A nanobody against an ArsR/SmtB family transcription factor

The surface covered by the binder is a mostly helical patch of an ArsR/SmtB family transcription factor from Myxococcaceae, where hydrophobic side chains lie among charged and polar ones. Structures and outcomes here are computed, not measured, and each effect reflects how a structure prediction model scores the interface.

Target sequence: MKVIPSTLADVFKALSDEHRLKMLDFIATKDPDACRTGEGICACDVQDFIGLAQPTVSQHLRILVDAGLLDVERRGKWNYYTLNAKGFTSAQKALEHFQTLAPSTRKLRPAS

Starting nanobody: EVQLVESGGGLVQAGGSLRLSCVASGITSFGFTLAWYRQPPGNERDWVATIAIFTTRYADSVKGRFTVSRDNAKNTLYLQMNSLEPEDTATYYCWDYLNKIWGQGTLVTVSS

Co-folded model of the target and the binder:
């Protein structure tokens, strides 16, 4: 692996964009057999869905891959994208941590 | 014991409308991304619509005529079908991407 693991802040930065959230959801729910190559979801499929220029789509996909939220696999001339489940774990735990400590979910009463 | 139950199907004249419902029972959490599929008589199951966190998507054949929506308080997915055509005749199924379960289906018959 030539890539340093992403920090928690990098994951939240990657998730803080409406286009990238839409791209993640599309990649997670699109039938790979119904895509351009029939073999998986490539950048062109994402571009057709989101309607942004190819350089912009490529930049968003790179941000998601670098944050560890997407895996990319090159097969021939195509790059195929899938969600990386491990990449979401740290953000999930951080959100759960704050949710658990919020005053409305935990109340302390003085001891008698 | 987790089930999705569709309802609202029936016989309707071309140009008419129907509203389908899909209710989750026994599920402690409904998935964020839900879809409608349909299976015309003697044919394979076709994708109709998907509702996700930030997006909705529709098959070209139903765009502008069908609307997917959800009511999280009732744990219910809806499909409003307007301007129905005989080609819309099918058994309609809901799908939950998180729980990976299908509903049992509801038959829609559109007469000319």
């Amino acid at each position: 692996m030539k890539v340093i693991p992403s920090t928690l802040a990098d994951v939240f930065k990657a998730l803080s964009d409406e286009h990238r959230l839409k791209m993640l959801d599309f990649i997670a729910t699109k039938d790979p057999d119904a895509c351009r190559t029939g073999e998986g979801i490539c950048a062109c499929d994402v571009q057709d869905f989101i309607g942004l220029a190819q350089p912009t789509v490529s930049q968003h996909l790179r941000i998601l891959v670098d944050a560890g939220l997407l895996d990319v696999e090159r097969r021939g001339k195509w790059n195929y994208y899938t969600l990386n489940a491990k990449g979401f774990t740290s953000a999930q735990k951080a959100l759960e941590h704050f949710q658990t400590l919020a005053p409305s979910t935990r109340k302390l009463r003085p001891a008698s | 014991e987790v089930q999705l139950v569709e309802s609202g199907g029936g016989l309707v004249q071309a140009g008419g409308s129907l509203r389908l419902s899909c209710v989750a029972s026994g599920i402690t959490s409904f998935g964020f991304t839900l879809a409608w599929y349909r299976q015309p008589p003697g044919n394979e199951r076709d994708w109709v619509a998907t509702i996700a966190i930030f997006t909705t998507r529709y098959a070209d054949s139903v765009k502008g005529r069908f609307t997917v929506s959800r009511d999280n308080a009732k744990n219910t997915l809806y499909l409003q079908m307007n301007s129905l055509e005989p080609e819309d005749t099918a058994t309609y199924y809901c799908w939950d991407y998180l729980n990976k379960i299908w509903g049992q289906g509801t038959l829609v018959t559109v007469s000319s």

Numbering runs sequentially along each chain, with no antibody scheme. Every change is in the binder, and each variant is compared with the parent sequence, the best design up to that point. The starting nanobody has no reliably predicted pose.

What does Tyr97Phe do in CDR3? The variant is level with the parent sequence by the score. Removing the hydroxyl leaves the pose unresolved, and the change is not kept.

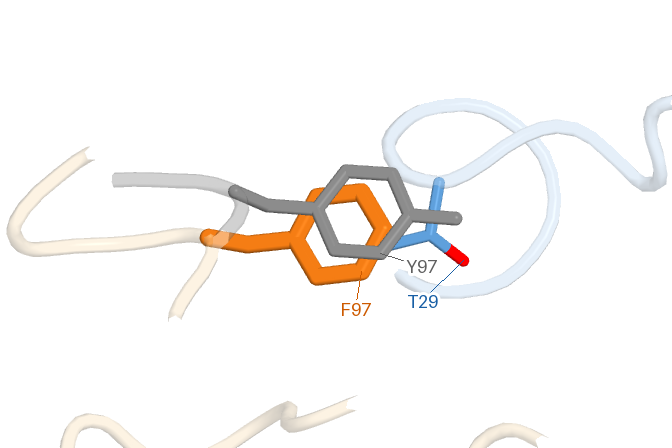
Tyr97Phe near target Thr29, with the old side chain gray, the new one orange and target residues blue. Here and below, any dashes link polar atoms that lie close in one sampled model; the description keeps to bonds found in a majority of the models.

How does Phe54Lys + Thr55Glu + Tyr97Ile fare? It is inferior by the score. Two charges enter CDR2 and a ring leaves CDR3, but no dependable pose shows which matters.

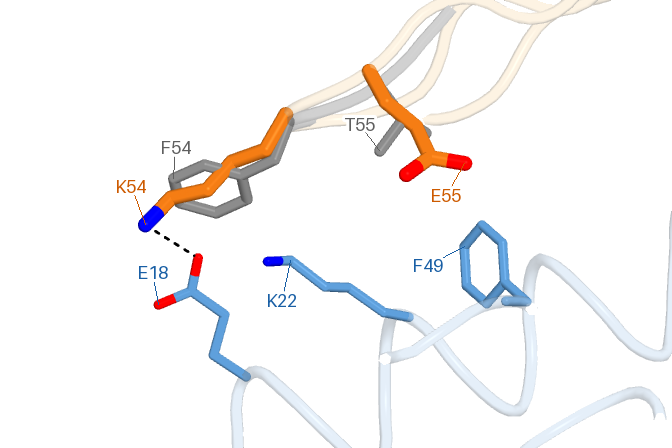
Phe54Lys and Thr55Glu with target Glu18, Lys22 and Phe49, the old binder overlaid on the new pose.

What comes of Ala52Val + Tyr97Arg? By the score, this pair is inferior. With more bulk in CDR2 and a positive charge in CDR3, the binder's placement stays uncertain.

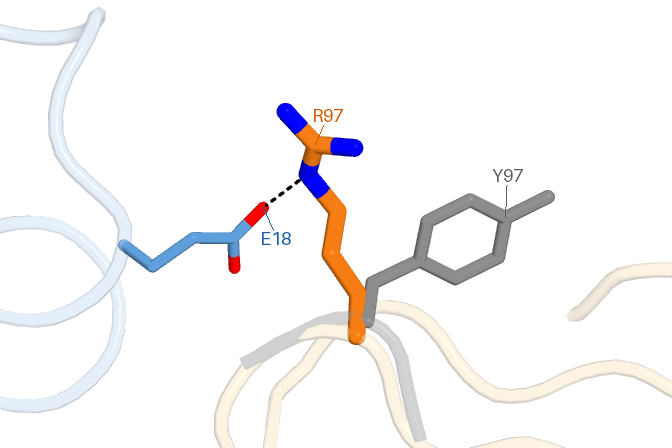
Tyr97Arg with target Glu18, the old binder overlaid on the new pose.

What about Phe54Pro alone? The variant is inferior by the score. Proline removes an aromatic ring and constrains the backbone, though there are no trustworthy contacts to explain the result.

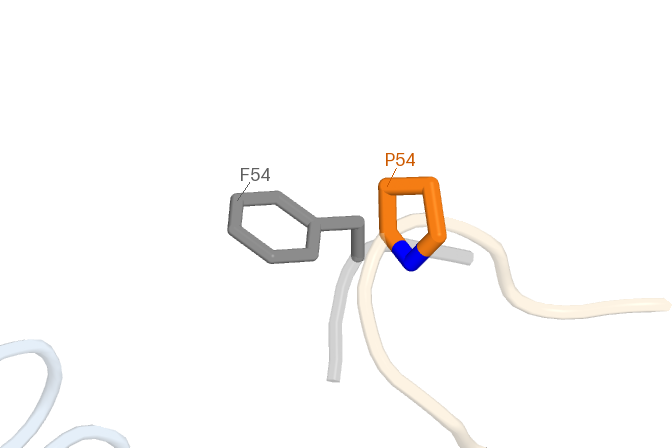
Phe54Pro, the old binder overlaid on the new pose, with no target residue close enough to draw.

How does CDR2 respond to Phe54Glu + Thr55Phe + Arg57His? The combination is inferior by the score. Moving the ring one position along and making the loop more negative yields no settled pose.

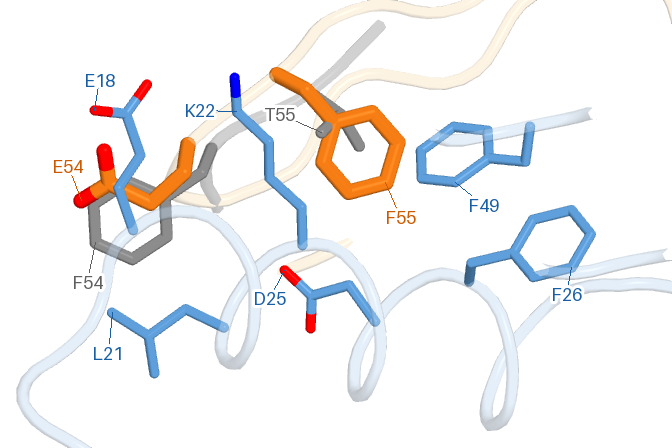
Phe54Glu and Thr55Phe with target Glu18, Leu21, Lys22, Asp25, Phe26 and Phe49.

What does Thr33Lys do in CDR1? It too is inferior by the score. The long, positive side chain brings no reliable pose, so the starting nanobody remains the parent sequence.

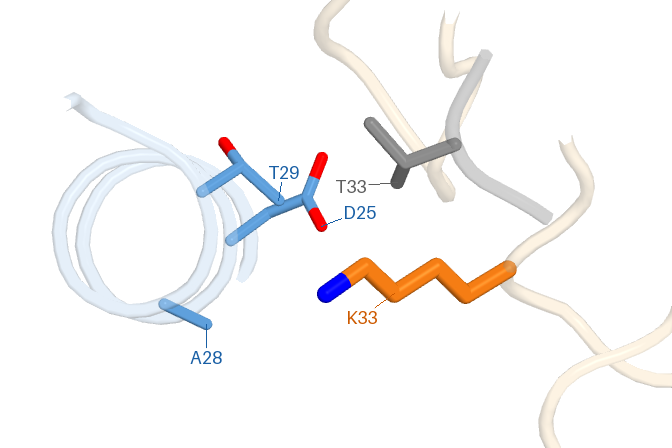
Thr33Lys with target Asp25, Ala28 and Thr29.

What follows from Ile53Pro + Thr55Ile in CDR2? This variant is far superior by the score and becomes the parent sequence. A well-defined pose appears. Binder Ile55 packs against target Lys22, Asp25, Phe26 and Phe49, and its backbone hydrogen-bonds to Asp25, while binder Pro53 only grazes Asp25. Replacing threonine's hydroxyl with hydrocarbon plausibly suits the two target rings, and proline may stiffen the loop, but neither change is tested alone.

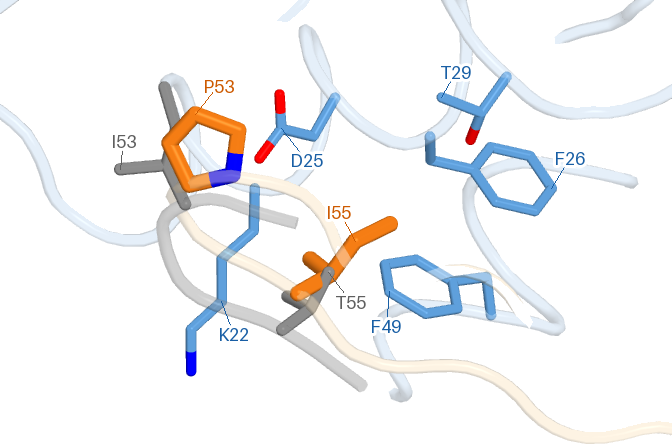
Thr55Ile and Ile53Pro with target Lys22, Asp25, Phe26, Thr29 and Phe49.

How does Phe30Leu in CDR1 compare? It is superior by the score and is carried forward. Neither side chain makes lasting contact with the target, and the backbone hydrogen bond from binder Ile55 to target Asp25 disappears. The contacts do not explain the gain.

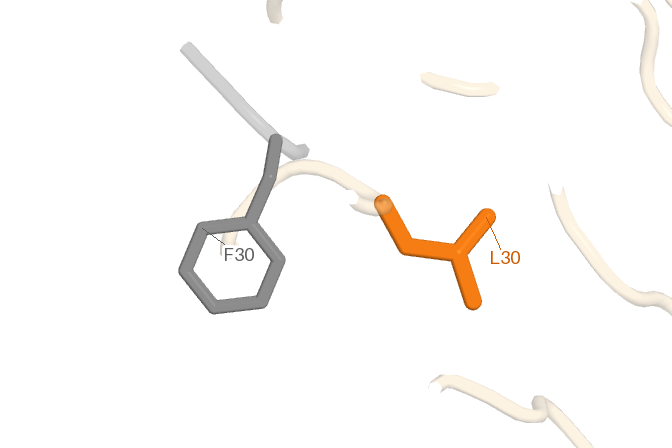
Phe30Leu, with no target residue close enough to draw.

What happens with Phe54Thr + Arg57Lys? The result is far inferior by the score, and the pose is lost. In the parent sequence, binder Phe54 lies against target Leu21, Lys22 and Asp25, with a backbone hydrogen bond to Asp25. Binder Arg57 rests on target Phe26, Lys30 and Phe49 and hydrogen-bonds to Thr29. Threonine offers much less surface, and lysine keeps the charge without the flat guanidinium group; either could be responsible.

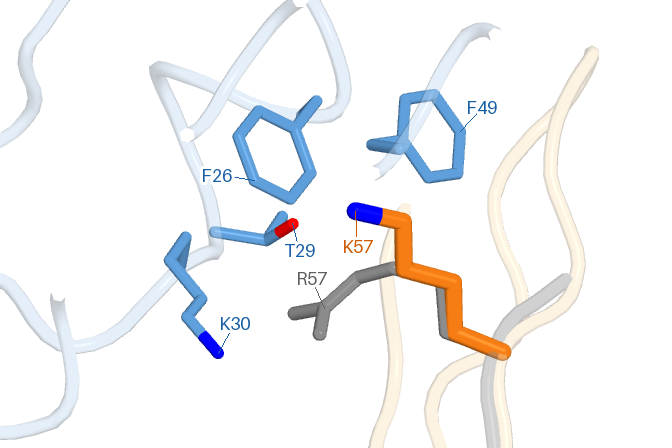
Arg57Lys with target Phe26, Thr29, Lys30 and Phe49, the variant overlaid on the earlier pose.

What is the effect of Phe32Pro + Leu34Met + Pro53Ile? The score is about unchanged, and the parent sequence stays. The two CDR1 positions have no stable target contact before or after, while the restored Ile53 makes a backbone hydrogen bond to target Asp25. Proline therefore seems dispensable here, hinting that Ile55 matters more in the earlier pair.

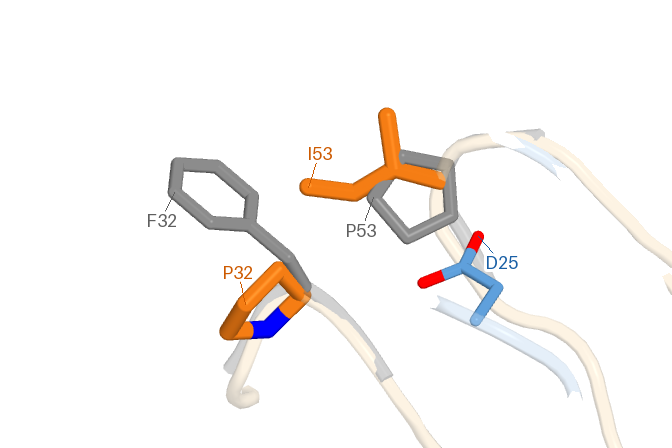
Pro53Ile and Phe32Pro with target Asp25.

Where does Phe54Leu + Ile55Asp + Arg57Ser lead? To a design far inferior by the score, with no credible pose. Three central packing residues change together. Aspartate would put a negative charge beside target Asp25, Phe26 and Phe49, and serine is probably too short to replace arginine's contacts.

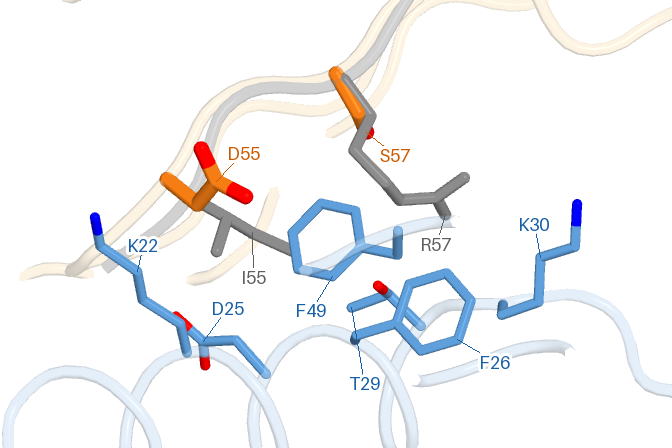
Ile55Asp and Arg57Ser with target Lys22, Asp25, Phe26, Thr29, Lys30 and Phe49, the variant overlaid on the earlier pose.

How does Thr50Ile + Pro53Asp + Phe54Tyr perform? By the score it is far inferior, and the pose again becomes uncertain. Binder Thr50 in CDR2 had packed against target Thr29, where isoleucine adds bulk. The new aspartate may repel target Asp25, and tyrosine adds a hydroxyl near target Leu21. These effects cannot be separated.

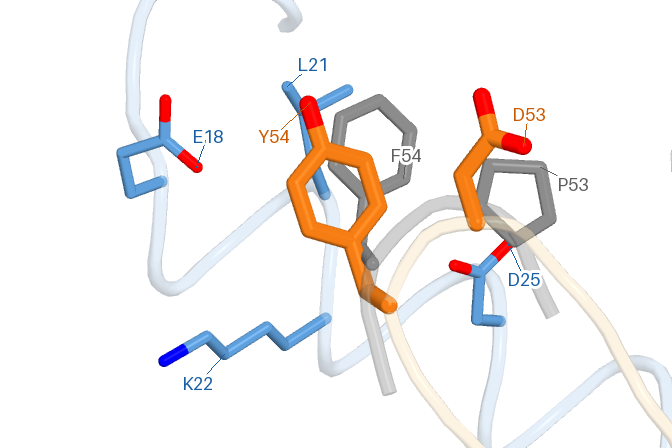
Phe54Tyr and Pro53Asp with target Glu18, Leu21, Lys22 and Asp25.

What does Thr28Pro + Thr33Ala + Leu98Val bring? The variant is superior by the score and becomes the parent sequence. Binder positions 28 in CDR1 and 98 in CDR3 make no persistent target contact, and Ala33 brushes target Thr29 as threonine did. Binder Arg57 loses its hydrogen bond to Thr29. The contacts leave the gain unexplained, though loop shape could contribute.

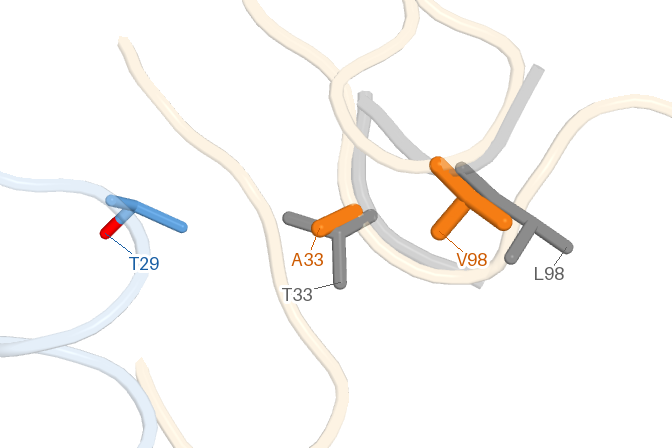
Thr33Ala and Leu98Val with target Thr29.

What does Phe54Gly do by itself? It is far inferior by the score, and no reliable pose remains. Glycine removes the side chain covering target Leu21, Lys22 and Asp25 and loosens the backbone. This single change suggests that Phe54 anchors the interface.

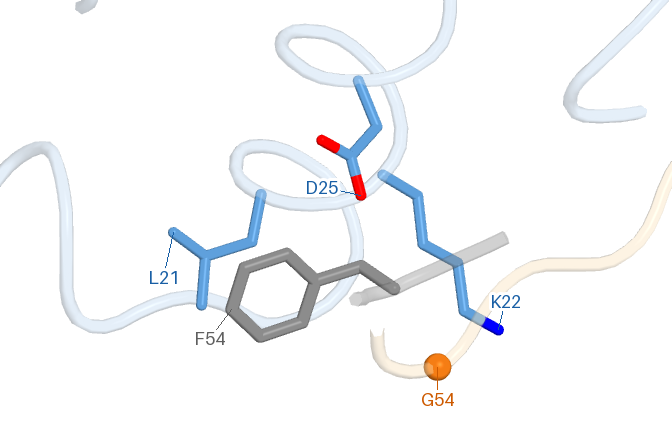
Phe54Gly with target Leu21, Lys22 and Asp25, the variant overlaid on the earlier pose.

What results from Phe54Leu + Arg57Met + Tyr97Phe? The variant is far inferior by the score, although it keeps a pose. Leu54 retains phenylalanine's partners. Met57 keeps arginine's, adds target Thr29 and removes the like charge beside target Lys30. Phe97 still packs against Thr29 but lacks tyrosine's hydrogen bond to its backbone. Binder Tyr37 newly packs against and hydrogen-bonds to target Asp31, and binder Trp47 meets Lys30. The missing Tyr97 bond or the loss of flat side chains at 54 and 57 may outweigh these additions.

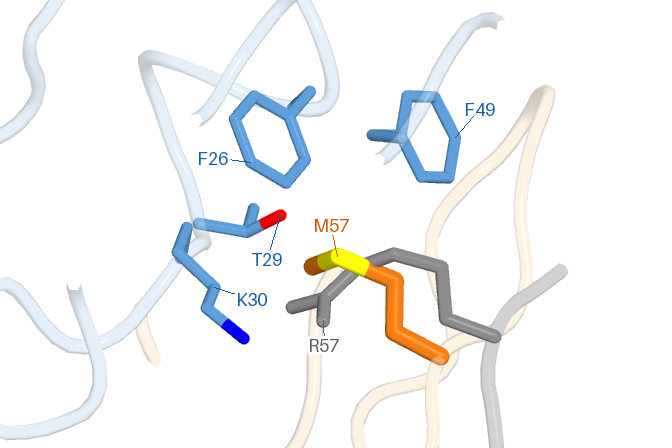
Arg57Met with target Phe26, Thr29, Lys30 and Phe49.

How does Thr50Ser measure up? It ties with the parent sequence by the score and is not kept. Without the methyl group, packing against target Thr29 is lost, while binder Arg57 gains hydrogen bonds to Thr29, including its backbone. The two effects may offset each other.

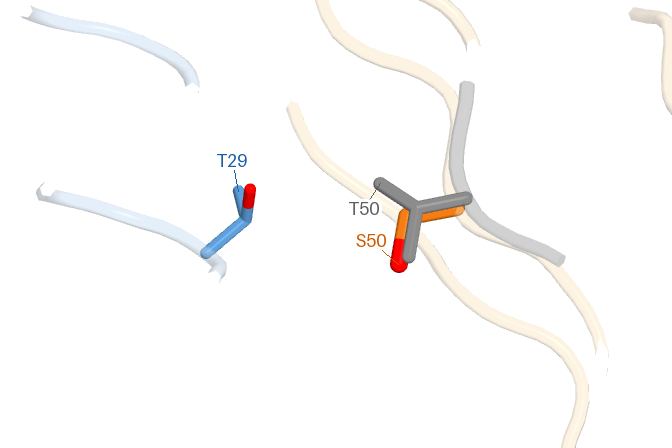
Thr50Ser with target Thr29.

What about Phe54Asn + Tyr97Met? This pair is far inferior by the score and loses the pose. Polar asparagine is probably a poor cover for target Leu21, and methionine cannot replace tyrosine's hydrogen bond to the target Thr29 backbone.

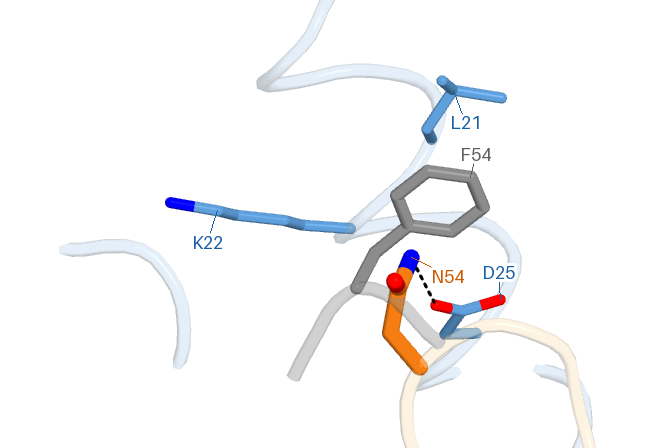
Phe54Asn with target Leu21, Lys22 and Asp25.

What does Phe54Ile do alone? It is inferior by the score. Isoleucine keeps the packing against target Leu21, Lys22 and Asp25 and the backbone hydrogen bond, and binder Ile55 regains its own bond to Asp25. The contacts alone do not account for the drop; a flat ring may fit this surface better than a branched chain.

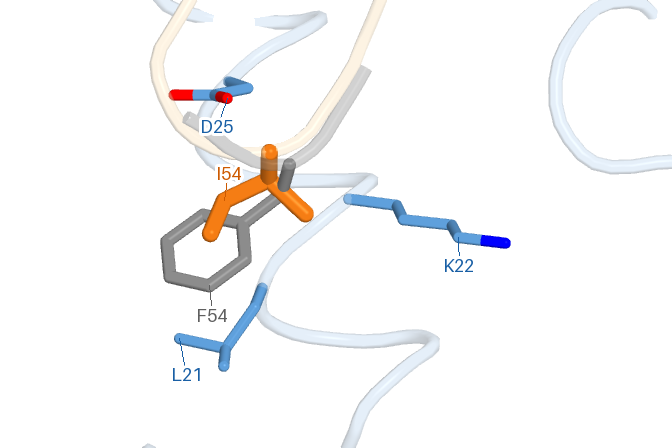
Phe54Ile with target Leu21, Lys22 and Asp25.

The best design overall carries Thr28Pro + Phe30Leu + Thr33Ala + Ile53Pro + Thr55Ile + Leu98Val. It is far superior to the start by the score and has a confidently predicted interface, though whether it really binds is unknown.

Final nanobody: EVQLVESGGGLVQAGGSLRLSCVASGIPSLGFALAWYRQPPGNERDWVATIAPFITRYADSVKGRFTVSRDNAKNTLYLQMNSLEPEDTATYYCWDYVNKIWGQGTLVTVSS

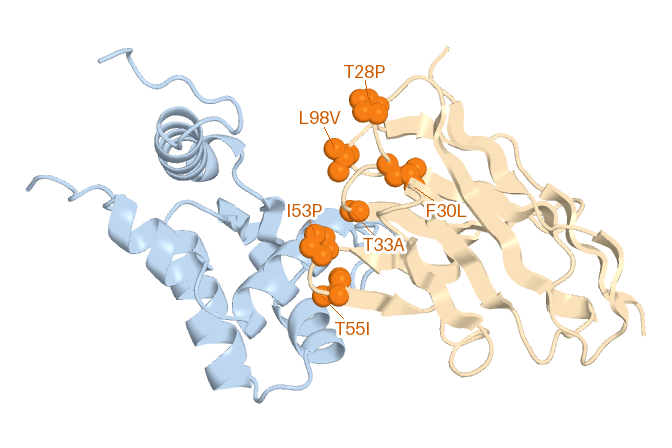
The whole final complex, with the target pale blue, the binder pale orange and side chains that differ from the start as orange spheres.

The predictions favor an interface carried mainly by CDR2. Binder position 54 does best as phenylalanine over target Leu21, Lys22 and Asp25, with its backbone bonded to Asp25; isoleucine holds the pose but scores lower. Position 55 suits hydrophobic isoleucine against target Phe26 and Phe49. Arginine at 57 spans those rings and target Lys30 despite the like charge, and tyrosine at 97 packs against target Thr29 and bonds to its backbone, although the evidence for both in this pose comes from combined changes. At the edges, binder Ala52 rests against target Asp25, position 50 accepts threonine or serine, and 53 appears to take proline or isoleucine.

The predictions argue against small or polar residues at binder position 54 and, less certainly, against aspartate at 53 or 55 near target Asp25, or replacing Arg57 or Tyr97. Extra hydrogen bonds do not by themselves promise stronger predicted binding; preserving the close packing along the target's helical patch appears to matter more.